Target, an RHS domain-containing protein from Vibrio vulnificus: MTETGTTEFIWQGSQLISEYHNRKYRWYFYLPNSHTPIMLVEDEQCYFYQCDQIGTPLALVDEQGSVVWQARYDTYGRAHIEVES

Starting binder, a 93-residue minibinder: PPNLSPEERKKEAQLWAEQLVKTFKVMAKTTGVKVSEEEFEEIYKILAKIFEELGGRVYPALIIAFLRFLKNQGPNAFEDYKEDLKEIVKKYQ

Co-folded model of the target and the binder:
């Protein structure tokens, strides 16, 4: 029974700051006084958010410009993951 | 916006530094690294000045430098961190 370990979520107020999984931290960074994400960091690698005009995440891009995560939202606001790395 | 006055640029830099230090405090607490309030106040002042001079393009480098600071178990960790910040400024000027 070598399940993937649990993910621990670290919050500051209502804002997710980190996910801790398999002894590794993923860190989230936001615009000042906002819930709009701008970047995450994992394994000392930076990944940059692309968001729409209201701050909804559309894509995550690595330092080389490659899309590593992408979502489309239907008319009900449900996210459909189109790219996941 | 691209046409901020010098005073508006300073205030924007302070907001970015405040947000980043707030997150840095959570990062230190989460990883169990003790960083004093005096050290965080010094970090805030340095970051505000860096953001005012160089803008947001240094943001990833500042975060990586802090993560390395948190991993540094040596007796000079904070001084080494401040030197890293000086090297970032030099690189991006």
């Amino acid at each position: 029974m070598t399940e993937t370990g649990t993910t621990e979520f670290i919050w500051q107020g209502s804002q997710l700051i980190s996910e801790y999984h398999n002894r590794k931290y993923r860190w989230y960074f936001y615009l000042p006084n906002s819930h709009t994400p701008i970047m995450l960091v994992e394994d000392e690698q930076c990944y940059f958010y692309q968001c729409d005009q209201i701050g909804t995440p559309l894509a995550l891009v690595d330092e080389q410009g490659s899309v590593v995560w992408q979502a489309r939202y239907d008319t009900y606001g449900r996210a459909h993951i189109e790219v996941e790395s | 916006p691209p046409n901020l006055s010098p005073e508006e640029r300073k205030k924007e830099a302070q907001l970015w530094a405040e947000q980043l230090v707030k997150t840095f405090k959570v990062m230190a607490k989460t990883t169990g690294v003790k960083v004093s309030e005096e050290e965080f106040e010094e970090i805030y002042k340095i970051l505000a000045k860096i953001f005012e001079e160089l803008g947001g393009r240094v943001y990833p480098a500042l975060i990586i430098a802090f993560l390395r600071f948190l991993k540094n178990q040596g007796p000079n960790a904070f001084e080494d961190y401040k030197e890293d910040l000086k090297e970032i400024v030099k690189k991006y000027q």

The site is a largely hydrophobic face of the target's strands, including Y25, W27, F29, I38, M39 and F48, with L31, P32 and E44 in adjoining loops. Binder helix 1 runs from W16, against target L31, P32 and I38, to T30 and T31, against target Y25 and W27. Helix 3 covers target F29 and M39 with Y59 and I63, while its R68 and K71 form salt bridges with target E44.

All structures and binding effects described here come from computational prediction, not from experiment. Substitutions are always in the binder, and each mutant is built on and compared with the reference, the best design up to that point.

Predicted binding places L15E+I63Y below the reference, which is still the starting binder. E15 loses the leucine's marginal contact with target P32 and N33. Y63 keeps target F29 but leaves M39, and binder W16 and L20 also lose contacts. The tyrosine may be too bulky here, although its effect cannot be separated from that of the new charge.

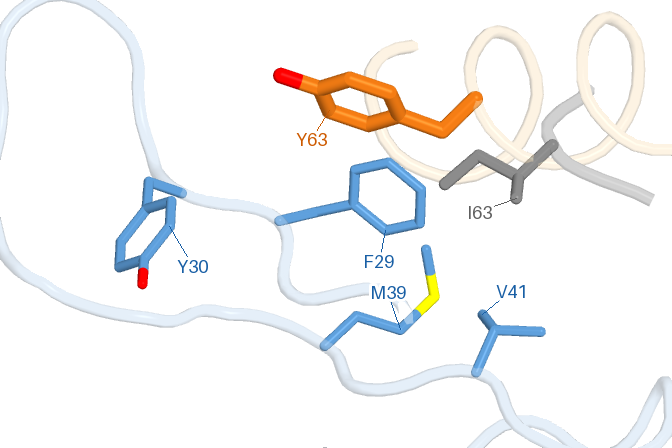
I63Y beside target F29, Y30, M39 and V41, with the old side chain in gray, the new one in orange and target residues in blue. Dashes in these pictures mark polar contacts in a single prediction; a bond that most other predictions lack is treated as absent in the text.

With L47Y+G74S, interaction with the target is predicted to be favoured, and this mutant becomes the reference. Neither position 47, in helix 2, nor position 74, in a loop, contacts the target consistently before or after. Binder L15 now rests against target P32, and T23 against target I17, so the benefit may be an indirect adjustment of helix 1.

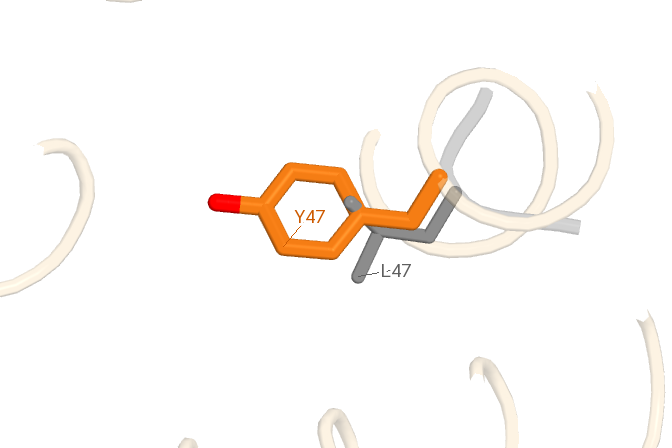
L47Y, with no target residue near enough to be drawn.

In modelled binding, L15F+P60T+L67K is a large step backward. F15 moves from target P32 to N33, and T60 keeps target M39 but loses F48. K67 hydrogen-bonds to the backbone of target E44 but gives up the leucine's contact with target W27. Binder W16 also leaves target L31 and I38. The new polar bond probably cannot repay so much lost hydrophobic contact.

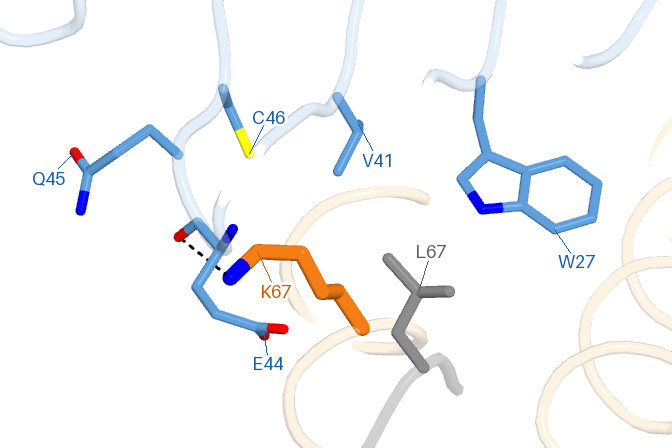
L67K with target W27, V41, E44, Q45 and C46.

The T31V+I63V mutant is predicted to associate about as readily as the reference, and is not retained. V31 lies against target Y25 and W27 as the threonine does, and V63 preserves contact with target F29 and M39, although binder L15 slips off target P32. Both substitutions keep a β-branched shape, which may explain the tolerance.

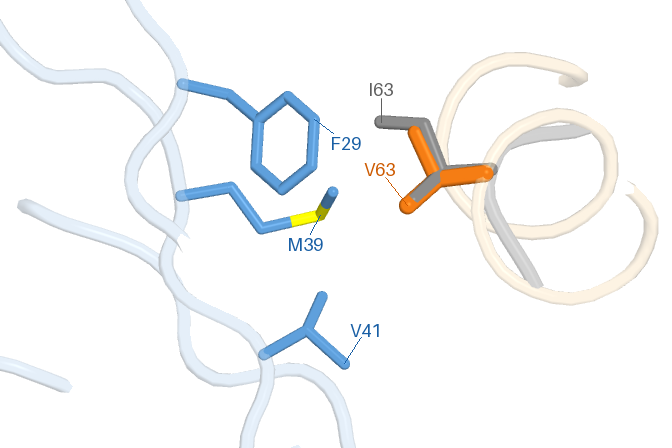
I63V with target F29, M39 and V41.

The binder bearing W16Q+F24W is expected to engage the target far less tightly than the reference. In the reference, W16 spreads its ring over target L31, P32 and I38, while F24 only grazes target F29. The mutant cannot be placed reliably, so its contacts are unknown. Loss of the large ring at 16 is a plausible cause, as is added bulk at 24.

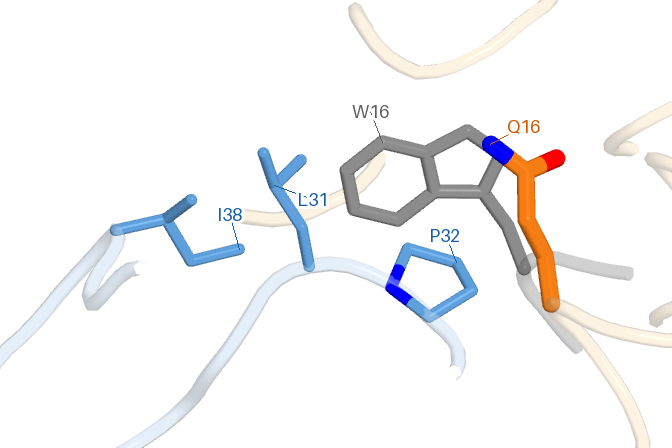
W16Q with target L31, P32 and I38.

Carrying L20I+I63H, the binder is severely impaired in predicted binding. L20 and I63 reach target F29 from different helices, and I63 also meets target M39. Again no dependable bound arrangement emerges. A polar histidine on this hydrophobic patch, together with altered branching at 20, may spoil the fit around F29.

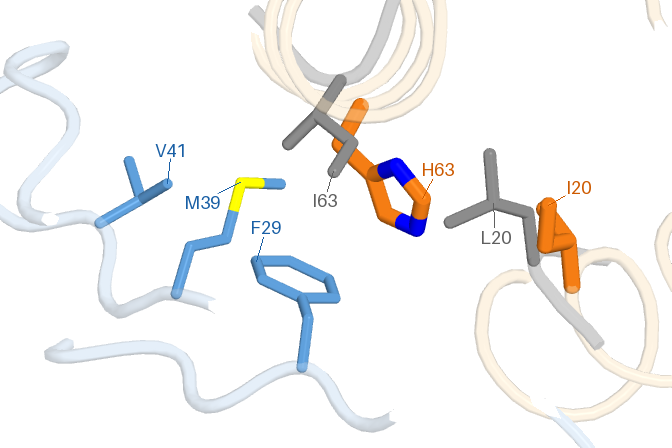
I63H and L20I with target F29, M39 and V41.

The prediction puts L15F+M27R far below the reference, with the binder in a shifted position. F15 moves from target P32 to D52 and Q53. R27 abandons the methionine's partners, target W27 and F29, for C46, F48 and a salt bridge with target E63. Binder W16 and L20 also lose contacts. A charge is probably ill suited to the aromatic surface that the methionine covers.

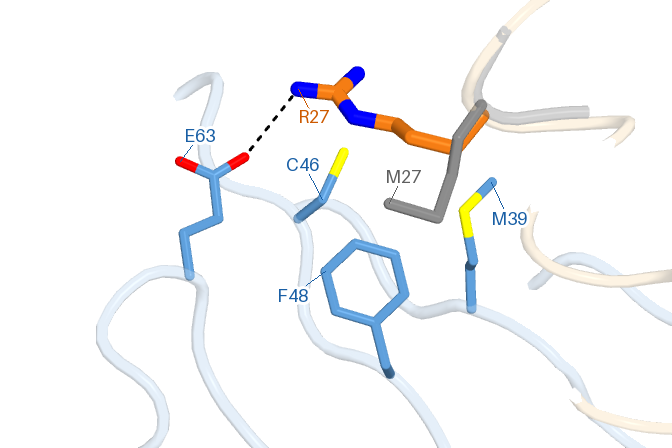
M27R with target M39, C46, F48 and E63, the old binder superimposed on the new pose.

Under Q19L+T30I+P60I, computed interaction with the target is strongly disfavoured. In the reference, Q19 meets target P32, T30 fits against target I10, Y25 and W27, and P60 against target M39 and F48. The mutant's placement is too uncertain to identify a cause, but added hydrophobicity is evidently not sufficient.

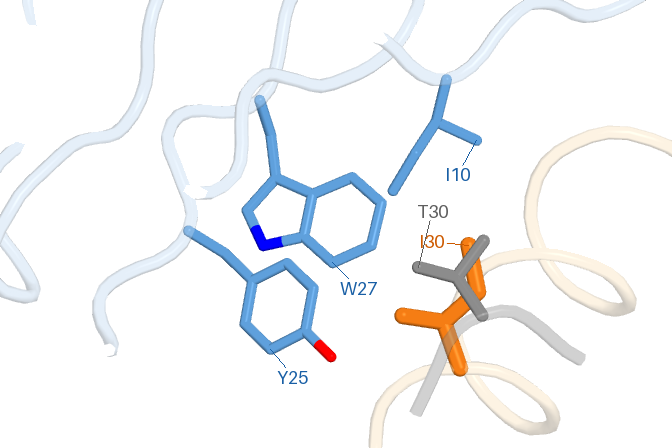
T30I with target I10, Y25 and W27.

For predicted binding, L20H+L67V is a major setback. H20 no longer holds target F29, and binder Y59 loses that ring as well. The shorter V67 only brushes target W27 and V41, against which the leucine sits firmly. Both substitutions appear to uncover hydrophobic target surface.

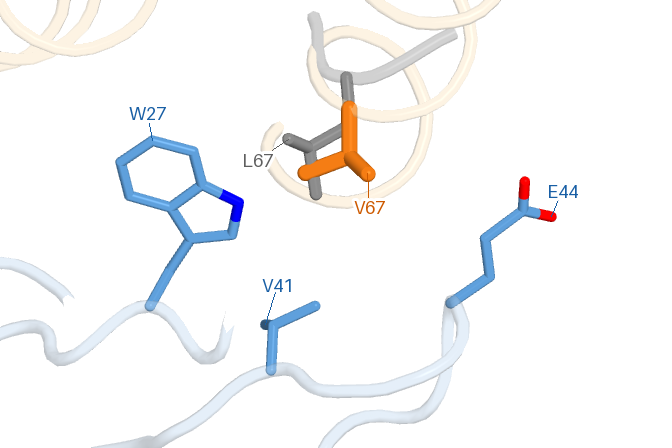
L67V with target W27, V41 and E44.

The L20P+V26L+P60E mutant is modelled as associating less readily than the reference. P20 loses target F29, and proline may also distort helix 1. L26 trades target Q12 and I17 for W27, while E60 stays against target M39 and F48 despite its charge. Binder L15 and W16 lose contacts too, suggesting that helix 1 sits less well.

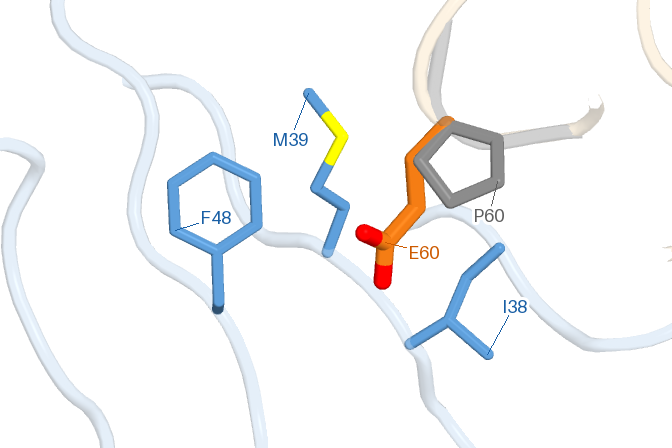
P60E with target I38, M39 and F48, the old binder superimposed on the new pose.

With F51M+D84N, the binder is predicted to engage the target about as tightly as the reference, which stays unchanged. These positions, in helices 2 and 4, have no lasting target contact in either form. Binder Y59 loses target F29 without an evident net cost.

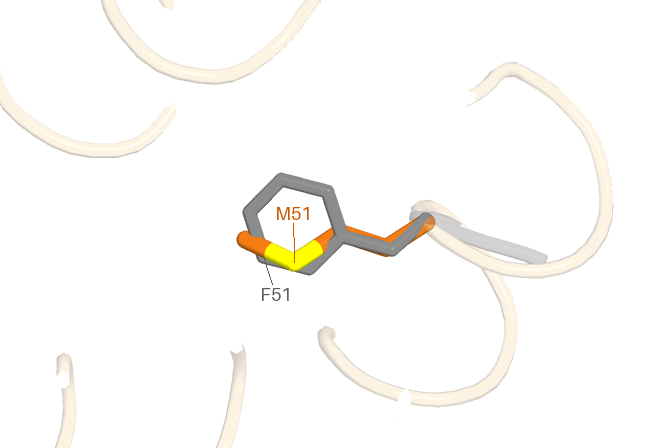
F51M, with no target residue within drawing range.

Carrying Q19T+L20Q+V26I, the binder is impaired in computed binding. T19 keeps target P32, but the polar Q20 hardly reaches target F29. I26 retains target Q12 and loses I17, which binder T23 also leaves. Thinner hydrophobic contact along helix 1 is the likely explanation.

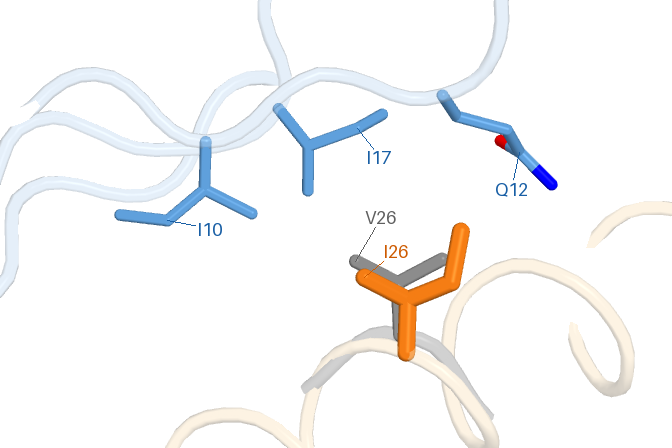
V26I with target I10, Q12 and I17.

Modelling places K22R+I64V+K71Q well below the reference. Position 22 goes from a glancing contact with target Q12 to a hydrogen bond involving the backbone. However, V64 retains little of the isoleucine's contact with target E44 and C46, and the neutral Q71 forfeits the salt bridge to E44. The losses around this glutamate probably outweigh the new bond.

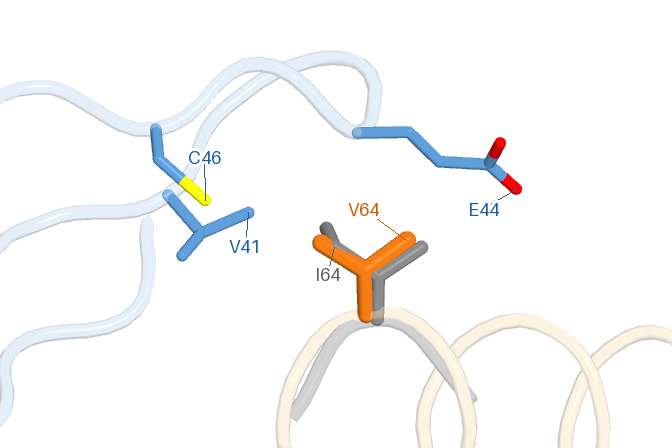
I64V with target V41, E44 and C46.

With F24A+R68E, interaction is predicted to be heavily disfavoured. E68 replaces a salt bridge with a negative charge close to target E44, where repulsion is expected. A24 loses a faint contact with target F29, and binder L15, L20 and T23 lose contacts as well, so the charge reversal may not be the only cause.

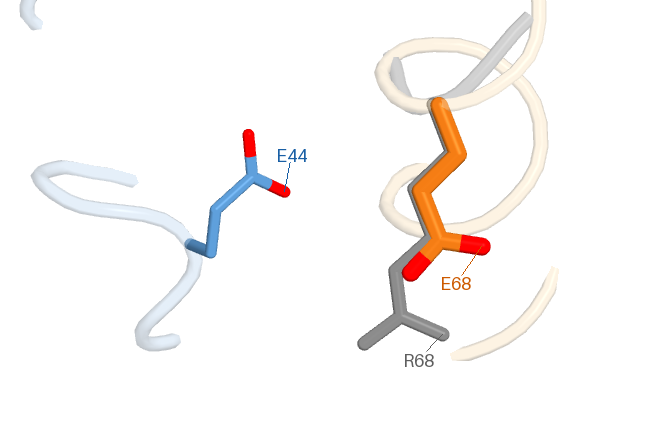
R68E beside target E44.

In predicted binding, L15V+I64T falls a long way back from the reference. V15 still meets target P32, but the smaller, polar T64 leaves target E44 and only skims C46. The salt bridge from binder R68 to target E44 also disappears. Together with the I64V-containing mutant, this suggests that the full isoleucine side chain supports this edge of the interface.

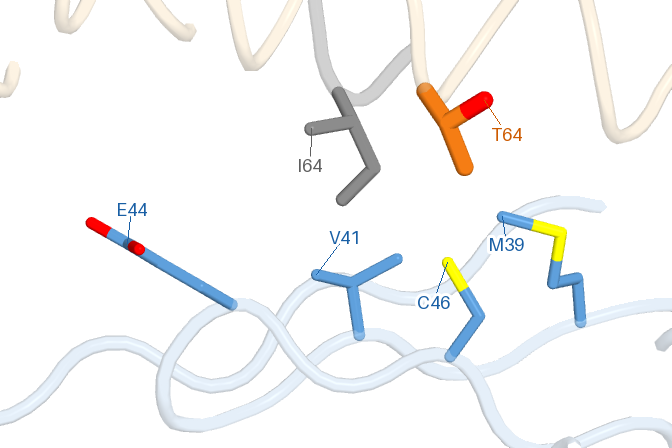
I64T with target M39, V41, E44 and C46.

The L20Y+Y59F+I63M mutant is expected to associate much less readily than the reference. Y20 leaves target F29 for P32 and a hydrogen bond to the backbone of target Y30. F59 keeps target F29 and I38 but loses M39, while M63 retains the isoleucine's partners. Binder W16 loses target L31 and I38, possibly displaced by the larger residue at 20.

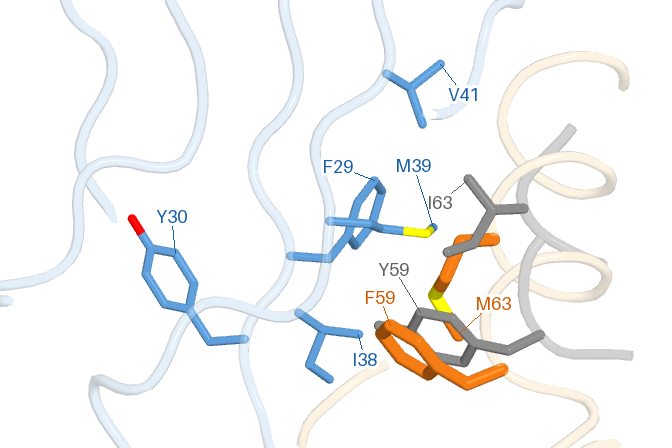
Y59F and I63M with target F29, Y30, I38, M39 and V41.

The binder bearing E52A+I63V+F78Y is predicted to engage the target more tightly than the reference, and replaces it. V63 keeps target F29 and M39, while positions 52 and 78, in helices 2 and 4, remain without consistent target contact. The contacts do not explain the gain. I63V is neutral when paired with T31V, which hints at a role for the other substitutions without isolating one.

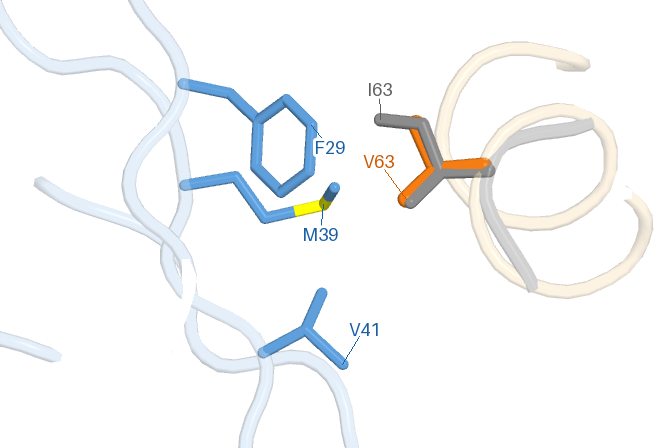
I63V against target F29, M39 and V41.

The best design carries L47Y+E52A+I63V+G74S+F78Y. Its predicted binding is far better than that of the starting binder, and its interface is modelled with confidence.

Final binder: PPNLSPEERKKEAQLWAEQLVKTFKVMAKTTGVKVSEEEFEEIYKIYAKIFAELGGRVYPALVIAFLRFLKNQSPNAYEDYKEDLKEIVKKYQ

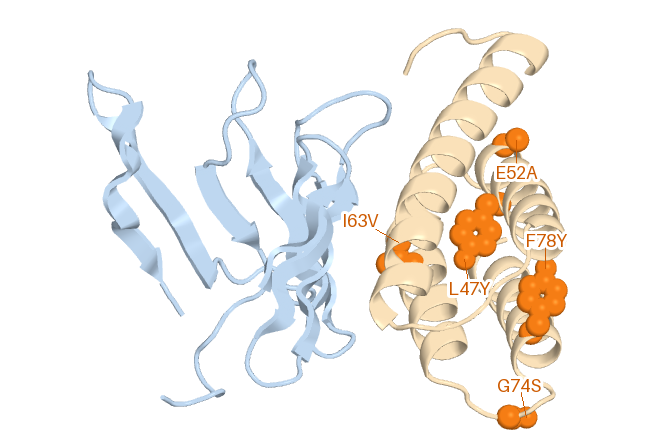
The final complex, with the target in pale blue, the binder in pale orange and side chains that differ from the start as orange spheres.

For this target, the predictions favour closely fitted hydrophobic side chains across the strand face, with positive charge at its edge. Because every mutant combines substitutions, preferences at single positions are inferences. On binder helix 1, they favour a large aromatic W16 over target L31, P32 and I38, with L15 beside it, L20 on target F29, and an uncharged M27 across target W27 and F29. Compact V26 and T30 suit the region around target I10 and I17, and either threonine or valine fits at 31.

On helix 3, the favoured set is Y59 and P60 over target M39, valine or isoleucine at 63, I64 against target C46, and L67 against target W27 and V41. Binder R68 and K71 supply the positive charges that pair with target E44.

The predictions argue against replacing L20, placing rings or charges where compact or nonpolar residues fit, shortening I64 or L67, and neutralising or reversing the charges facing target E44. New hydrogen bonds do not rescue mutants that lose hydrophobic contact. Both predicted gains preserve the existing contacts and include substitutions away from the interface, which makes such positions worth exploring.